# Designing a minibinder against YbeY

The target is YbeY, a bacterial endoribonuclease.

Target sequence: MSPSPLTSVLQITNPKTWAPFFVPTTPWLDHLLGTLSRHMSNYPRGQISFLFTSNRVIRRYNAQYRNIDKPTNVLAFPASSPIPSWTFLGDIVLGFEQILSESHDLQIDFAHHLTHMVIHGALHLMGFDHQTEAEMRIMRAHETKTLHQLGLSSPFSTP

Starting binder, 63 residues: EKVIDEEELGILMIPGLKNQYRQALSILKKLDKDSEDYKKLKKFLEEIEEIFKKNGINIKDVE

The site on the target spans several strands, a helix running through R56 and Y65, and a loop around W86. The binder meets it with a long N-terminal loop and two helices.

Structures and outcomes alike are computed, not measured: each effect comes from comparing how a structure prediction model rates the interfaces. Every candidate is built on the current lead, initially the starting binder, and compared with it. Replacements always refer to the binder.

## 1. P15F

Loop residue P15 nestles against target L51, Y61, D91 and V93, and its backbone hydrogen-bonds to target Q11. What does phenylalanine do here?

Prediction: A plain loss, and the lead stays. The model cannot place this binder reliably. The large ring may not fit where compact proline sits, or the loop may need proline's rigidity.

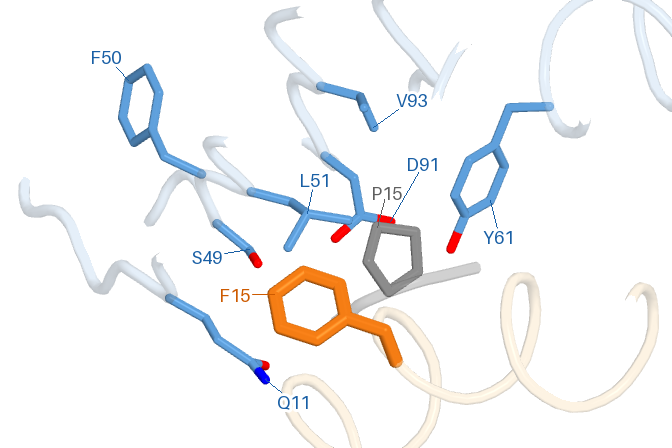
P15F, with the old side chain gray, the new one orange and target residues, including L51, Y61 and D91, blue. Dashes in these pictures mark polar contacts in a single prediction; the text goes by what most predictions agree on, which may be fewer bonds.

## 2. E6H, G10E, F44D

E6 forms a salt bridge with target R56, G10's backbone bonds to target R60, and helical F44 rests on target P82, W86 and F88. How do these replacements fare?

Prediction: The candidate scores far below the lead and has no dependable placement. Losing the salt bridge or putting charge against aromatic rings could each contribute.

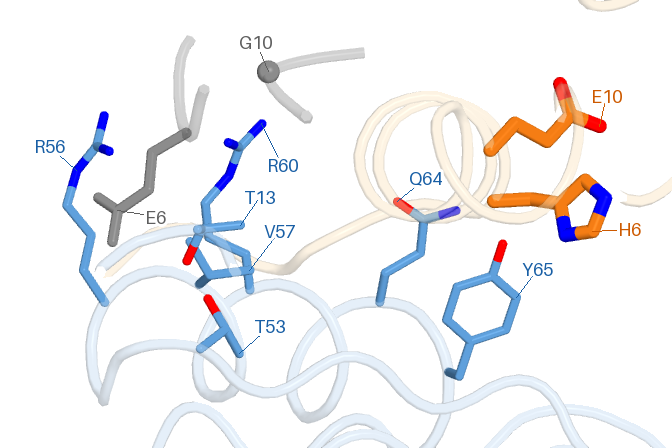
E6H and G10E near target R56 and R60, with the variant laid onto the earlier pose.

## 3. I4V

I4 touches target Q11 and T13 and pairs its backbone with target I12. Does a shorter side chain matter?

Prediction: It is harmless, but the lead keeps isoleucine. V4 loses target T13 while retaining the other contacts, suggesting that backbone pairing matters more here.

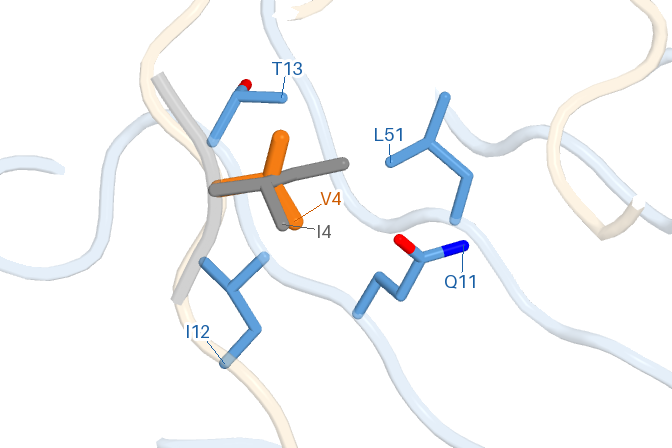
I4V beside target Q11, I12 and T13.

## 4. E1V, E6S, F44A

E1 grazes target L10 and T26, E6 pairs with target R56, and F44 lies against the target's W86 loop. What happens with smaller residues?

Prediction: A large loss, with no trustworthy pose, so the lead stands. Serine cannot form the salt bridge and alanine offers little surface, though their effects cannot be separated.

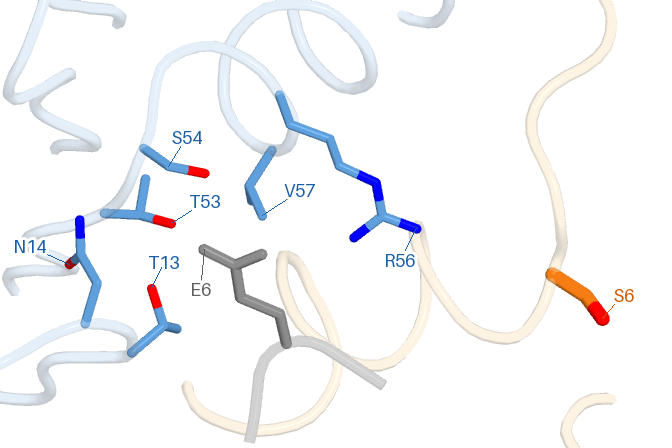
E6S near target S54, R56 and V57, with the variant laid onto the earlier pose.

## 5. I14V, Q23T, L41M

I14 contacts target Y65, F77 and D91. Q23 hydrogen-bonds to target Q47 and W86, and L41 touches target I83 and W86. What do these modest changes do?

Prediction: This is a poorer predicted binder and is dropped. The pose shifts. V14 trades its packing for a backbone bond to target Y65, and T23 loses the hydrogen bonds, which may outweigh M41's added contact with target P82.

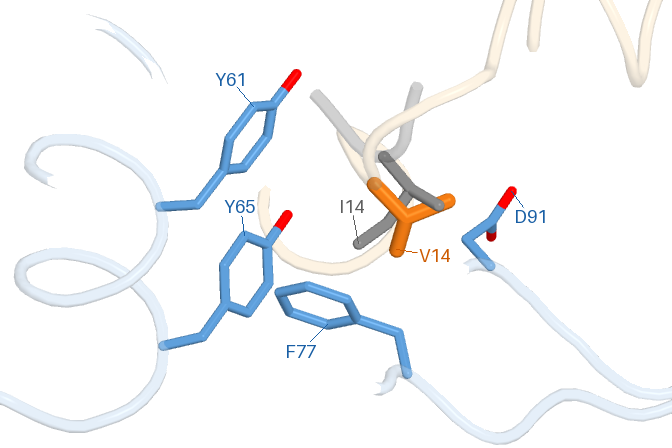
I14V near target Y65, F77 and D91.

## 6. I11F, I14P, N19I, Q20M

I11 has no consistent partner, while I14 touches target Y65, F77 and D91. In the first helix, N19 touches target V9 and bonds to target Q47, and Q20 meets target F88. How does this set compare?

Prediction: A plain gain, making this the current lead. F11 lies against target V57, R60 and Y61, I19 against target V9 and Q11, and M20 against target W86 and F88. Broader nonpolar contact probably offsets P14's faint touch and the lost hydrogen bonds of N19 and L12, but no single replacement can be credited.

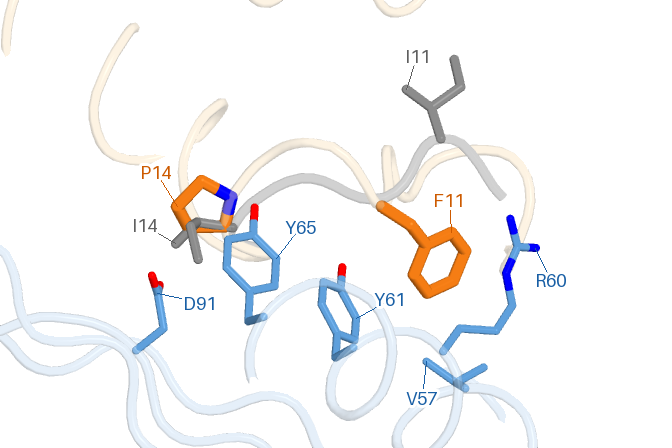
I11F and I14P near target V57, R60, Y61 and Y65, with the old binder laid onto the new pose.

## 7. F44Y

In the current lead, F44 touches target P82 and W86. Does a hydroxyl group change anything?

Prediction: The two score about level, and F44 stays. Tyrosine keeps the same partners, presumably through the shared aromatic ring.

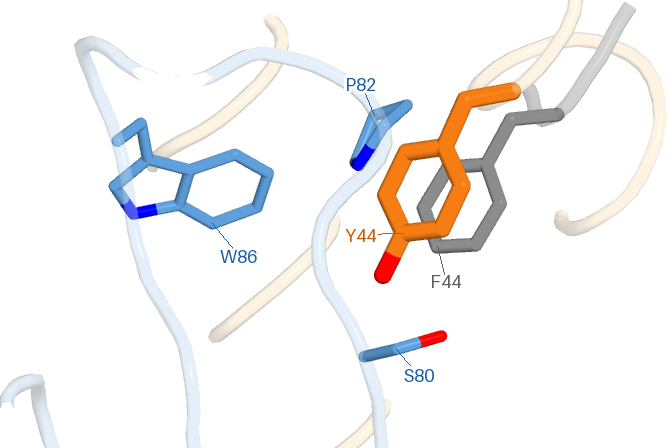
F44Y beside target P82 and W86.

## 8. K2R

K2 makes backbone hydrogen bonds with the backbone of target L10 and I12. What does arginine do?

Prediction: The replacement is neutral and is not kept. The same bonds form, as expected of contacts that do not use the side chain.

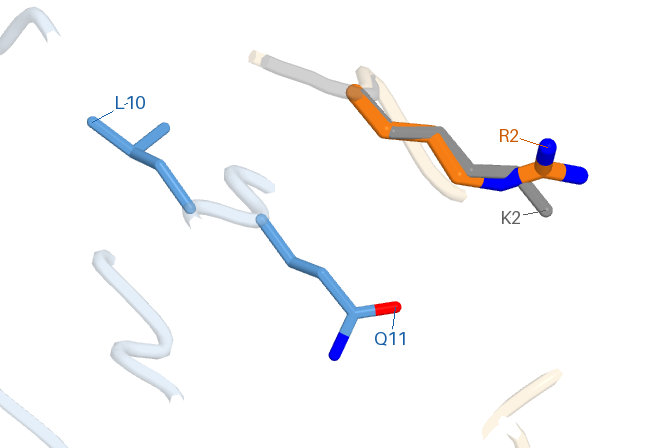
K2R beside target L10 and Q11.

## 9. E6Q, L9E, P15N, I19L

E6 pairs with target R56, L9 touches target L51, P15 sits by target Y61 and V93, and I19 meets target V9 and Q11. How does the interface respond?

Prediction: Binding is predicted to weaken greatly, and the lead holds. No reliable pose emerges. Polar groups at the nonpolar positions 9 and 15 are plausible causes, as is the missing charge at 6.

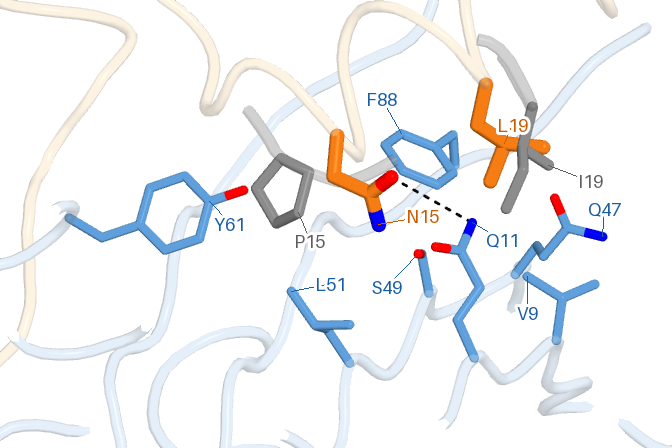
P15N and I19L near target V9, Q11, L51 and Y61.

## 10. L9M, G16D, I27L

L9 touches target L51, G16's backbone bonds to target D91, and I27 leans on target W86. What is their combined effect?

Prediction: They are very harmful and are discarded. D16 touches target S49 but brings negative charge close to target D91, a likely repulsion. M9 has no lasting contact and the backbone pairing with target I12 disappears, although L27 adds target I83.

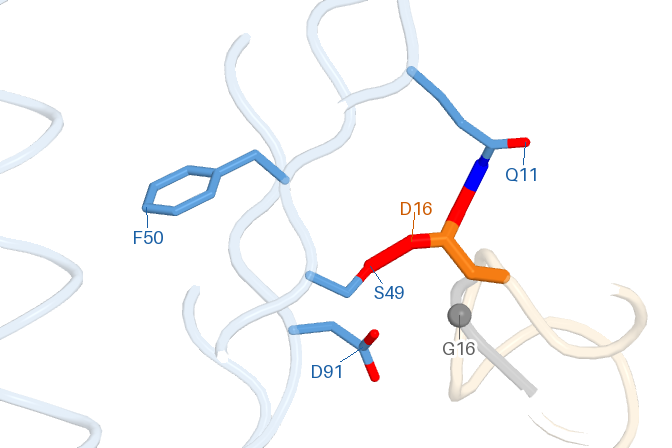
G16D near target S49 and D91.

## 11. L12N

L12 only brushes target Q64 and Y65. How does a small amide compare?

Prediction: It scores above the current lead and takes its place. N12 hydrogen-bonds to target Q64, which probably suits this polar neighbor better than leucine does. The gain comes despite binder P15 losing touch with target L51.

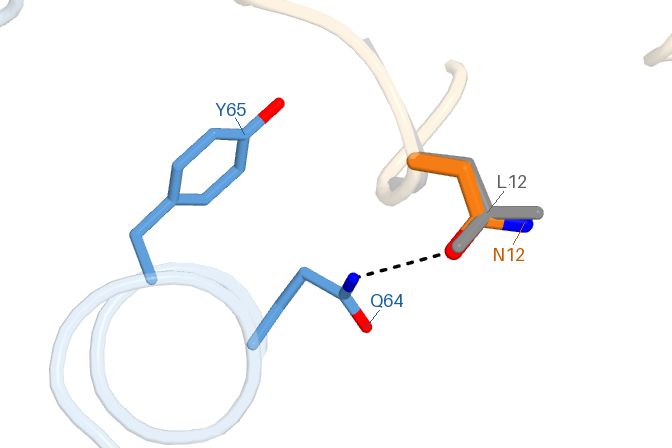
L12N beside target Q64 and Y65.

## 12. E1V, P15E, I19V

E1 skims target L10 and T26, P15 contacts target Y61, F77, D91 and V93, and I19 touches target V9 and Q11. Where does this candidate land?

Prediction: It falls far below the lead, which is retained. V1 and V19 find contacts, but E15 gives up proline's packing for a touch on target Q11 and a backbone bond to target Y61. Binder F11 also loses target V57 and Y61. Charge at this largely nonpolar spot may be unsettling the loop.

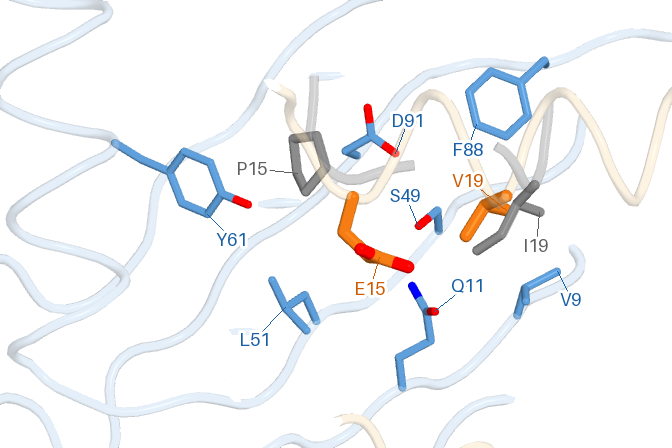
P15E and I19V near target V9, Q11, Y61 and D91.

## 13. V3L, E6D, L31E

V3 touches the target's own P15, E6 pairs with target R56, and L31 lightly meets target I83. What follows from these replacements?

Prediction: A plain loss, so none is kept. L3 and D6 retain their partners, salt bridge included, and E31 loses only a faint contact. The contacts do not explain this result.

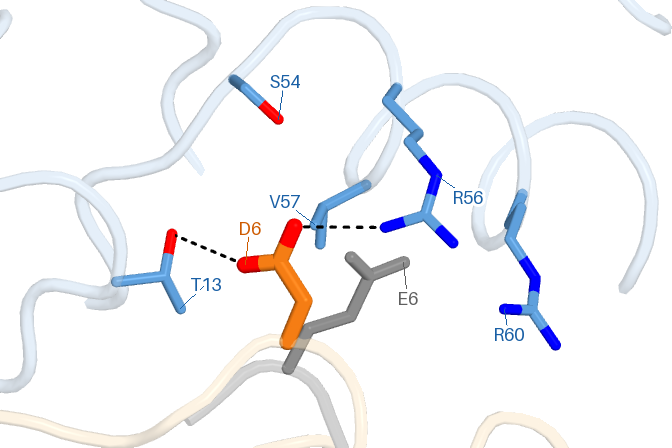
E6D near target R56 and V57.

## 14. E1M, G16S, E63K

E1 grazes target L10 and T26, G16's backbone bonds to target D91, and E63 has no regular partner. How does this combination do?

Prediction: It is a better predicted binder and becomes the current lead. M1 settles against target L10 and I12, while S16 keeps the backbone bond and adds a side-chain hydrogen bond to target D91. Either could help. K63 makes no steady contact, and binder P15 regains target L51 but loses target F77 and V93.

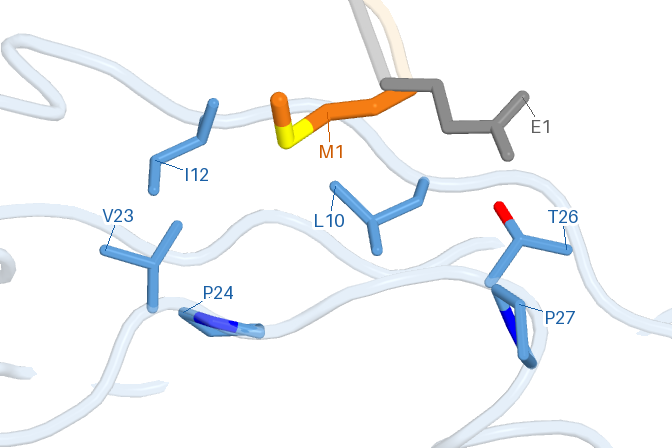
E1M near target L10, I12 and T26.

## 15. E6Q, L9Q, P15H, L41D

E6 pairs with target R56, L9 touches target L51, P15 meets target L51, Y61 and D91, and L41 rests on target I83 and W86. What do these polar side chains do?

Prediction: The loss is large, the placement is uncertain, and the lead is unchanged. Removing the salt bridge along with nonpolar contacts probably leaves too little to anchor the binder.

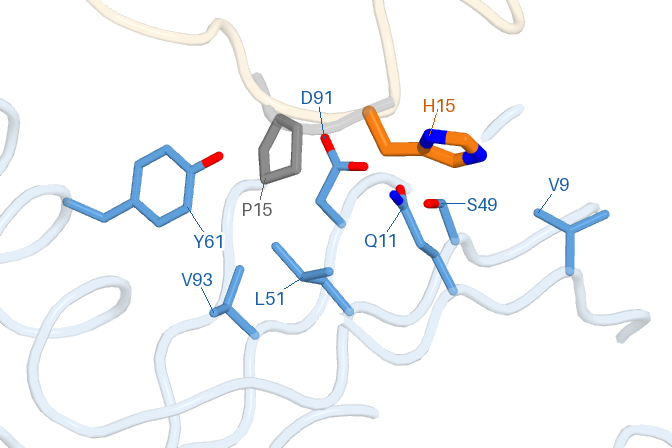
P15H near target L51, Y61 and D91.

## 16. K2I

K2 pairs its backbone with target L10 and I12. Does a branched, nonpolar residue make a difference?

Prediction: There is no appreciable change, and K2 stays. I2 keeps the pairing and also touches target Q11, again suggesting that the backbone does the work here.

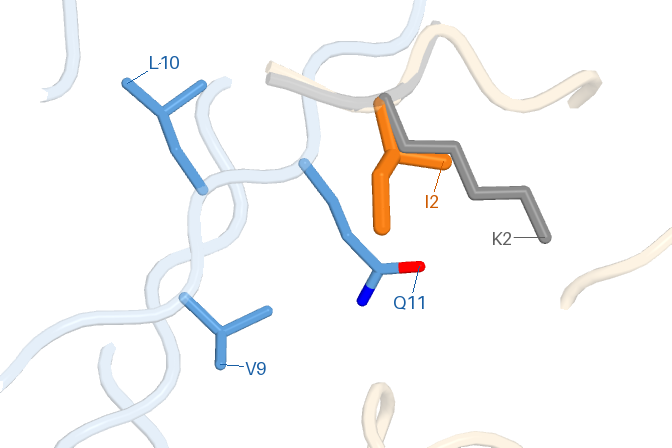
K2I beside target L10 and Q11.

## The overall best design

Candidate 14 is the best, carrying E1M, I11F, L12N, I14P, G16S, N19I, Q20M and E63K. It scores far above the start, and its interface is predicted with confidence.

Final sequence: MKVIDEEELGFNMPPSLKIMYRQALSILKKLDKDSEDYKKLKKFLEEIEEIFKKNGINIKDVK

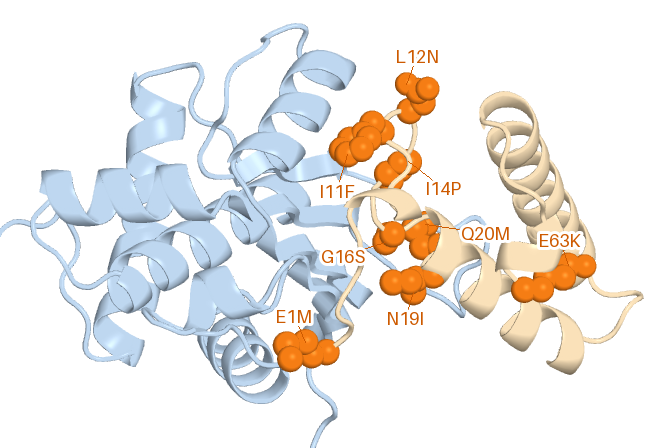
The final complex, with the target pale blue, the binder pale orange and side chains that differ from the start as orange spheres.

## What this target wants from a binder

The predictions favor an extended loop whose backbone at positions 2 and 4 pairs with target L10 and I12, with some freedom in those side chains. They favor proline at 15, against target L51, Y61 and D91, and a small hydrogen-bond donor at 12 for target Q64. These last two preferences have support from single replacements.

Evidence from combined replacements is less certain. It favors glutamate at 6 for target R56, an aromatic ring at 11 against the target helix, serine at 16 for target D91, and nonpolar residues at 1, 9 and 19 along the target strands. Around target W86, the best design uses nonpolar residues at 20, 27 and 41, glutamine at 23, and phenylalanine at 44, where tyrosine serves about as well.

The predictions argue against bulky or polar residues at 15, an acid at 16, and losing the charge at 6. Polar residues at 9, aspartate at 41 or 44, and alanine at 44 also appear only in large predicted losses, always alongside other replacements.